Nanobody design against a MarR-type helix-turn-helix protein from Streptomycetaceae

Target sequence: MGGVPEAHTGWTFLTNHARVLATIAEDHTVRIRDIAAHCRLTERSVQNIISDLERDGYLTHTREGRSNIYRVAPDRSLRHPADQQSTVSDLLSLLAQHDSMRPEHP

Starting nanobody: QVQLVESGGGLVQAGGSLRLSCAASGRTFSRYVFAWFRQAPGKEREFVAAVFRGGGTLYADSVKGRFTISRDNAKNTVFLQMNSLKPEDTAVYYCAATIVRYDGGNYRPSVYWGQGTQVTVSS

In silico complex, binder last:
Amino acid sequence: MGGVPEAHTGWTFLTNHARVLATIAEDHTVRIRDIAAHCRLTERSVQNIISDLERDGYLTHTREGRSNIYRVAPDRSLRHPADQQSTVSDLLSLLAQHDSMRPEHP
Amino acid sequence: QVQLVESGGGLVQAGGSLRLSCAASGRTFSRYVFAWFRQAPGKEREFVAAVFRGGGTLYADSVKGRFTISRDNAKNTVFLQMNSLKPEDTAVYYCAATIVRYDGGNYRPSVYWGQGTQVTVSS
């Protein structure tokens, strides 16, 4: 299991793990180099985050040729004992709201 | 699709309270995650609070303990109860709604925004 999610400001749902998961959820065939560019992370960091997410059951992948095909678990609960029920799908919704309020940039 | 109309804003003295409402029209209210965001002059829009489809909530640290978000699925309305208001809470408050659809292996969020309601907290 990765770190304990914090139910505080937006930084909990803006963590690098949450942003990588959301990127994959929106494009299940995304390449690691493109995740890294989008999230402003190194490819090594992205690989480590994906490994954490898979270990914790938030996503899986299969290899198809030279590409990864991901599957996100949208109904998996986020582990916040003090938070009322929230799921990966709820997290994706919040991140989309946050992203839609930001000015467009590269 | 959903249309969102905020109301309940106004001028209030520090320490006072206001209750904002976000009336949602359209179908499938229960499928949306709702949130309140706010934007003060010259600042970026920032997250305030969210209420999930199952009723769970999340708050920004700056409002936790003072603000309460809720939803009434029977009235298609989201509320933000704001207590112990401070001048720093002065902003335009926006209601947001997101629904996530599954399409060809991908999750596709659609985000809808209201036009906002002004809250001004005087010292």

The site centres on the target's helical stretch from S89 to M101 and a neighbouring patch around A25, E26 and H28. The nanobody meets the helix with all three CDRs and several framework residues, while CDR3 also reaches the patch. Numbering is sequential along each chain, and residues are the nanobody's unless marked as the target's.

All structures and effects here are predictions, and none rests on a binding measurement. Each round is compared with the baseline, the best design up to that point.

Round 1. A35->G/V100->R is predicted to bind worse, and yields no reliable pose. In the baseline, A35 in CDR1 only grazes target Q97, while V100 in CDR3 rests on target S93. Glycine may loosen the fold, or arginine may fit poorly against the helix, but the effects cannot be separated.

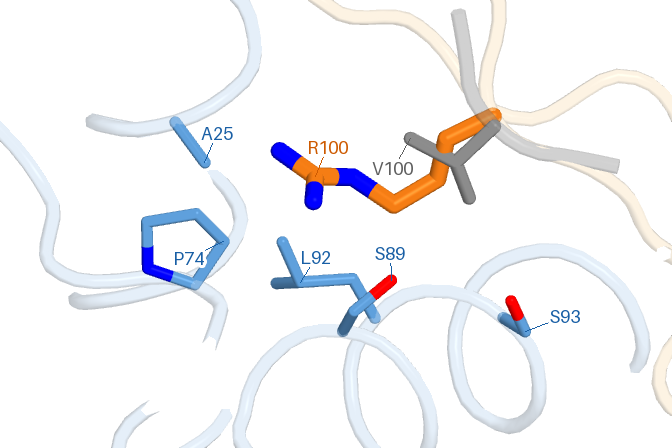
V100->R laid onto the baseline pose near target S89, L92 and S93, with the old side chain gray, the new one orange and target residues blue. In every panel, a dashed line is a polar contact in that particular model; some don't hold up in repeat predictions, and the text doesn't count them.

Round 2. F52->V/T98->S comes out ahead in the prediction and becomes the baseline. In CDR2, valine keeps only target D90 of phenylalanine's partners, giving up target S86 and L94. In CDR3, serine retains threonine's packing and its hydrogen bond to target Q97, and adds a bond to the backbone of target S93. V100 now also reaches target L92. The smaller side chains may let the helix sit closer.

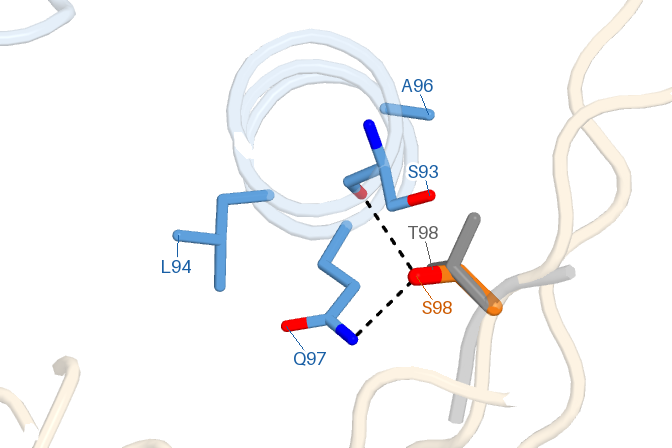
T98->S beside target S93, L94, A96 and Q97.

Round 3. The reversion V52->F is a poorer predicted binder. Phenylalanine regains target S86 and L94, F47 and A50 pick up target L94, and R53 forms a salt bridge with target D90, although V33 loses target L94. These mostly added contacts do not explain the decline, but the single change shows that valine is preferred in this background.

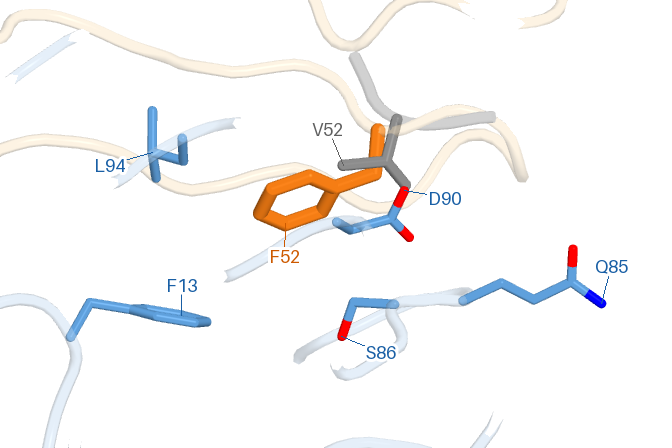
V52->F with target F13, S86, D90 and L94.

Round 4. I99->M/V100->M leaves predicted binding about level, and the baseline stays. CDR3 position 99 skims target S93 with either side chain. M100 keeps target L92 and trades target S93 for S89, while the R53 salt bridge to target D90 appears. Position 100 seems able to take a longer hydrophobic residue.

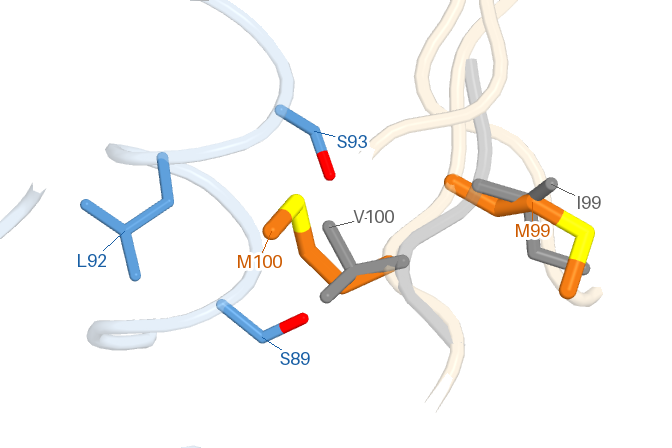
I99->M/V100->M next to target S89, L92 and S93.

Round 5. I99->M/G104->D is expected to reduce affinity. Both CDR3 positions remain marginal, 99 near target S93 and 104 near target H28, but V100 slips off target S93. Since M99 was tolerated in round 4, suspicion falls on the aspartate, which could restrict the loop or be repelled by target E26 and D27.

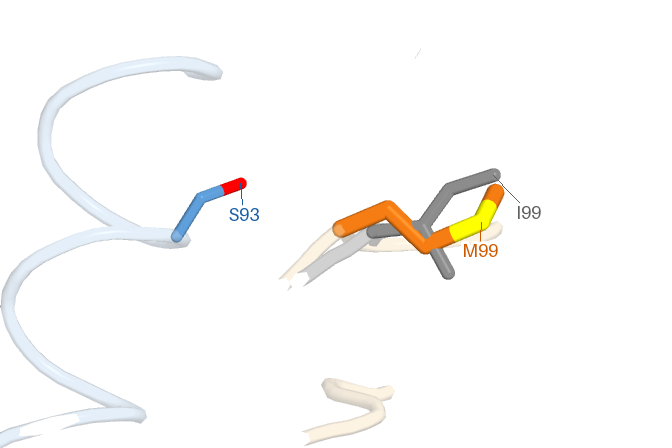
I99->M beside target S93.

Round 6. S98->G/N106->D falls far behind in the prediction, with no dependable pose. Glycine removes the hydroxyl that bonds to target S93 and Q97. N106 in CDR3 lies against target E26 and hydrogen-bonds to target H28, including its backbone. Aspartate lacks the amide donor and would bring a negative charge up to that glutamate. Either change could be responsible.

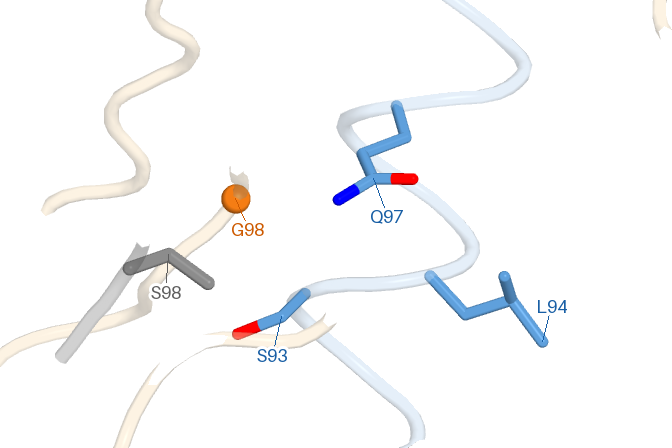
S98->G with target S93, L94 and Q97.

Round 7. S98->Q/G104->H is predicted to bind much worse, and the complex cannot be modelled with confidence. Glutamine can form hydrogen bonds but is probably too long for serine's place against target S93 and Q97. Histidine also adds bulk where glycine just brushed target H28.

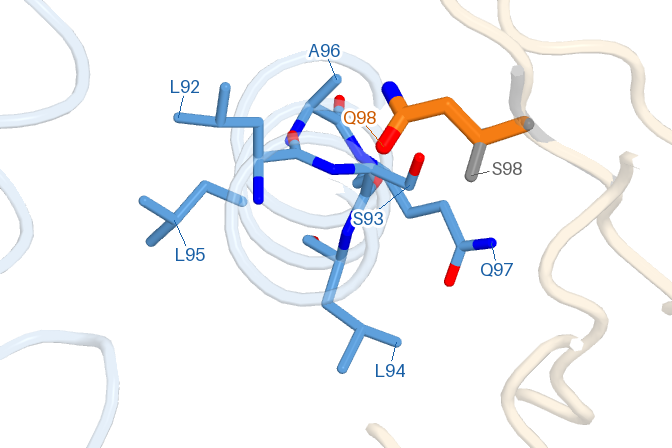
S98->Q laid onto the baseline pose, beside target L92 through Q97.

Round 8. F34->D/A96->E is a far poorer predicted binder, with no trustworthy pose. F34 in CDR1 has little contact with target Q97 and probably points into the nanobody's core, where a charge would be costly. A96, at the base of CDR3, lies against the same glutamine, so glutamate there may be buried without a partner.

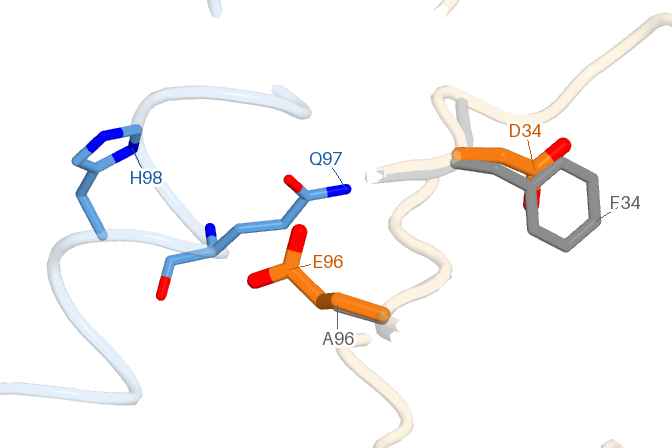
F34->D/A96->E laid onto the baseline pose, near target Q97 and H98.

Round 9. S98->R alone is expected to reduce affinity sharply, and no convincing pose emerges. Together with the glycine and glutamine variants, this suggests that the space against target S93 and Q97 suits a short side chain with a hydroxyl.

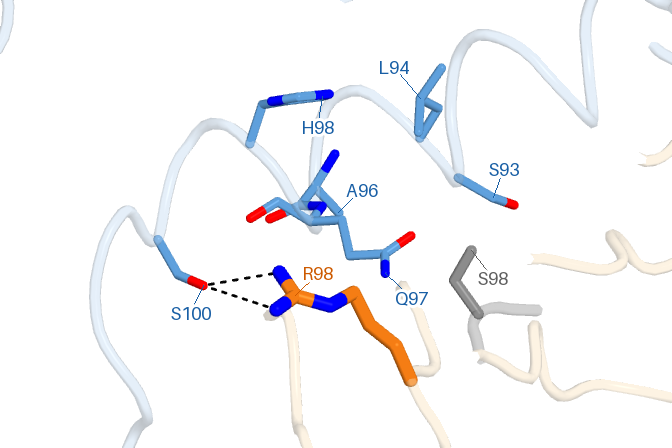
S98->R with target S93, A96, Q97 and S100.

Round 10. V100->N is predicted to bind far worse, leaving the pose uncertain. Valine covers target L92 and S93, and asparagine is similar in size but polar. With methionine tolerated and the arginine variant behind, hydrophobic cover for target L92 is the likely requirement.

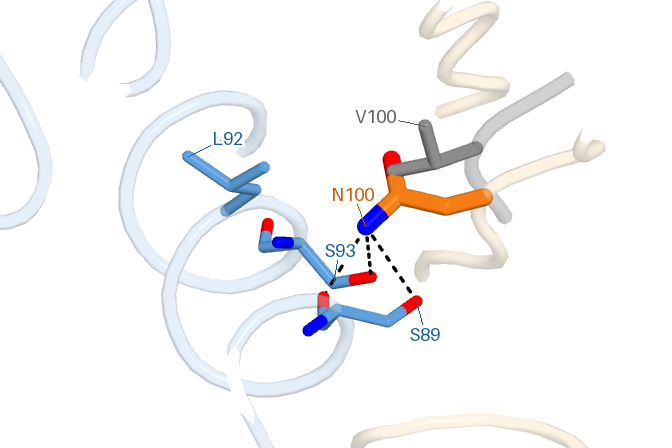
V100->N near target S89, L92 and S93.

Round 11. V52->K/N106->M comes out far behind in the prediction, and the nanobody docks differently. Lysine does not pair with target D90, which valine touched, and only skirts target D99. Methionine cannot reproduce asparagine's side-chain hydrogen bonds to target H28 and finds no lasting partner. Either loss might drive the shift.

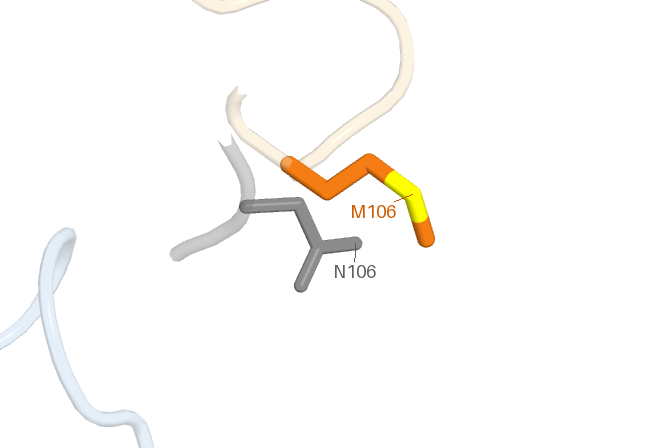
N106->M with the old binder laid onto the new pose, and no target residue near enough to draw.

Round 12. L58->Y/A96->I is predicted to bind better, and both changes enter the baseline. L58 in CDR2 hardly reaches target G10, whereas tyrosine lies against target W11 and L94 and hydrogen-bonds to target D83 and S86. I96 keeps alanine's contact with target Q97. V52 gains target L94, and R53 bonds to target T87 and pairs with target D90. The new contacts point to tyrosine's ring and hydroxyl, though neither change is tested alone.

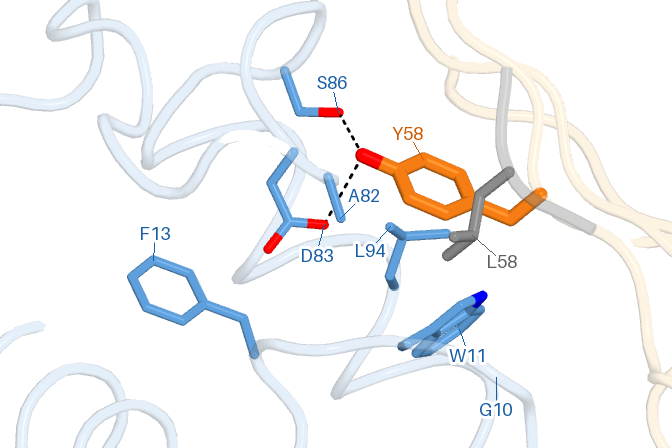
L58->Y among target G10, W11, D83, S86 and L94.

Round 13. A35->L/V111->I is a much poorer predicted binder. Leucine presses on target L94 and Q97, which alanine scarcely reached, while isoleucine in CDR3 keeps target A96 and Q97 but loses target S100. V33 loses its backbone hydrogen bond to target Q97, F37 leaves target H98, and Y107 leaves target V72. The added bulk may be levering the helix away.

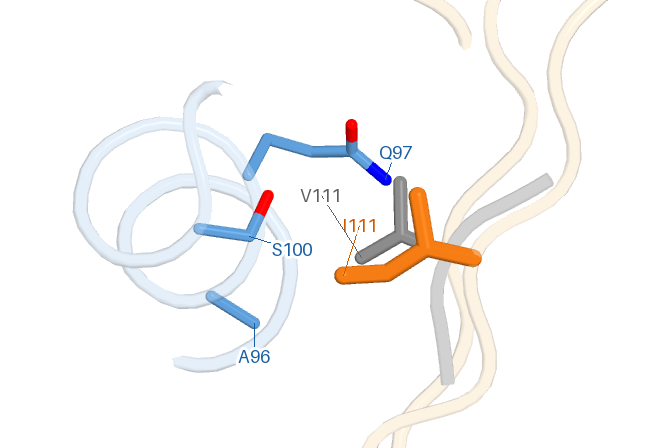
V111->I beside target A96, Q97 and S100.

Round 14. G54->A is expected to enhance affinity and is carried forward. This CDR2 glycine has no steady target contact, and alanine only just reaches target Q85. So light a touch hardly explains the gain, though the methyl group may steady the loop.

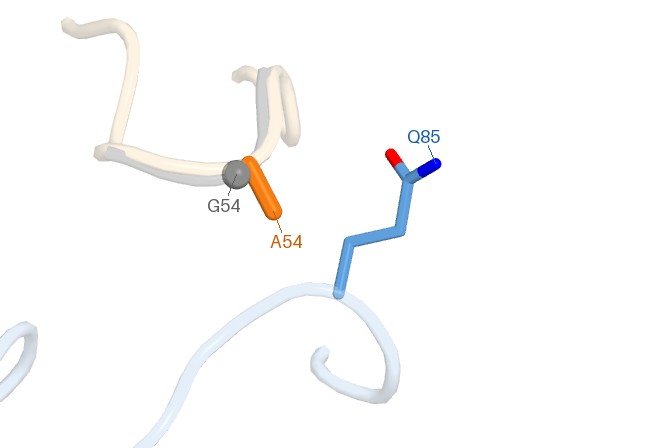
G54->A near target Q85.

Round 15. F34->D/Y107->D is predicted to bind far worse, with no credible pose. Y107 in CDR3 makes a backbone-to-backbone hydrogen bond with target A25 and covers target A25, V72 and P74, a nonpolar patch ill suited to aspartate. F34->D also featured in round 8, however, and might account for the loss by itself.

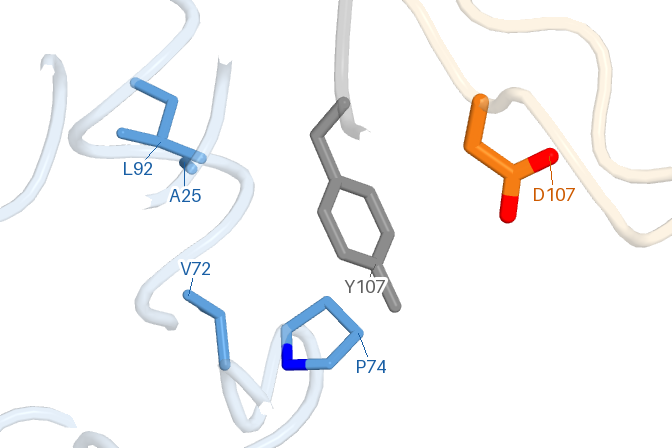
Y107->D laid onto the baseline pose, with target A25, V72, P74 and L92.

Round 16. A35->L alone comes out behind in the prediction. Leucine gains target L94, but the V33 backbone bond to target Q97 disappears again, I96 loses that glutamine, and R45 loses target M101. Crowding is the likely cause. The drop is smaller than in round 13, hinting that V111->I added to the cost there, although the baselines differ.

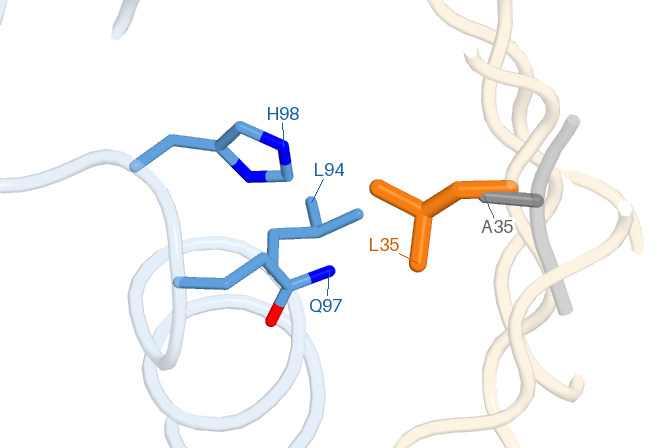
A35->L with target L94, Q97 and H98.

Round 17. V52->N/R53->N is expected to reduce affinity greatly. N52 hydrogen-bonds to target D90 but gives up valine's packing on target S86 and L94. N53 loses arginine's salt bridge to target D90 and its bond to target T87. The hydrogen bonds from the G56 backbone to target Q85 and from Y58 to target D83 also go. Added packing by Y58 and Y107 does not appear to offset CDR2's weakened hold.

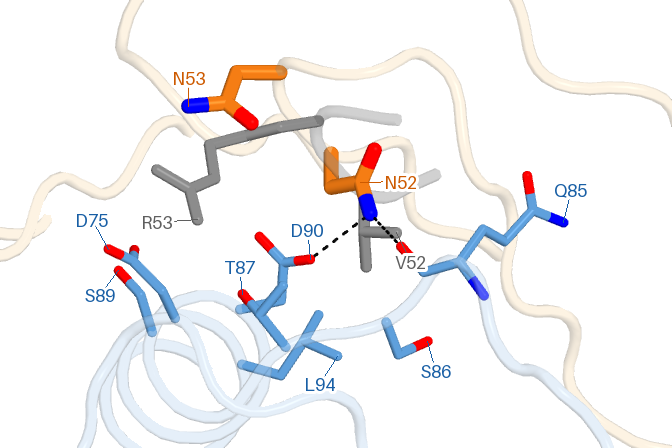
V52->N/R53->N with target Q85, S86, T87, D90 and L94.

The best design overall comes from round 14 and carries F52->V/G54->A/L58->Y/A96->I/T98->S. It is predicted to bind far better than the starting nanobody, with a confidently modelled interface.

Final nanobody: QVQLVESGGGLVQAGGSLRLSCAASGRTFSRYVFAWFRQAPGKEREFVAAVVRAGGTYYADSVKGRFTISRDNAKNTVFLQMNSLKPEDTAVYYCIASIVRYDGGNYRPSVYWGQGTQVTVSS

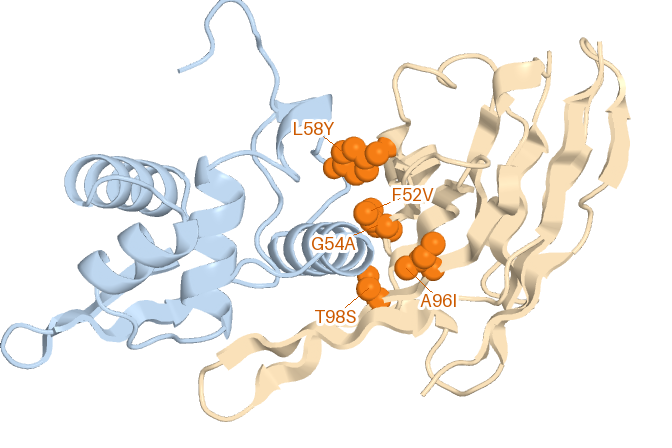
The final complex, with the target pale blue, the nanobody pale orange and side chains that differ from the start as orange spheres.

The predictions favor a close fit along the target helix, especially around target S93 and Q97. That fit uses a small hydroxyl side chain at 98, the backbone hydrogen bond from V33, alanine at 35, and nonpolar residues at 96, 100 and 111. Framework F37, R45 and W113 cover target M101. In CDR2, the favored set is valine at 52, arginine at 53 facing target D90, alanine at 54, and tyrosine at 58 linking target D83, S86 and L94. At the neighbouring patch, the best design keeps N106 bonded to target H28 and Y107 over target A25, V72 and P74, though these are only ever changed alongside other positions.

The clearest things to avoid are extra bulk at 35, 52 or 98 and a polar residue at 100. Designs with acidic residues at 34, 96, 104, 106 or 107 also fare worse in the predictions, but always as paired changes.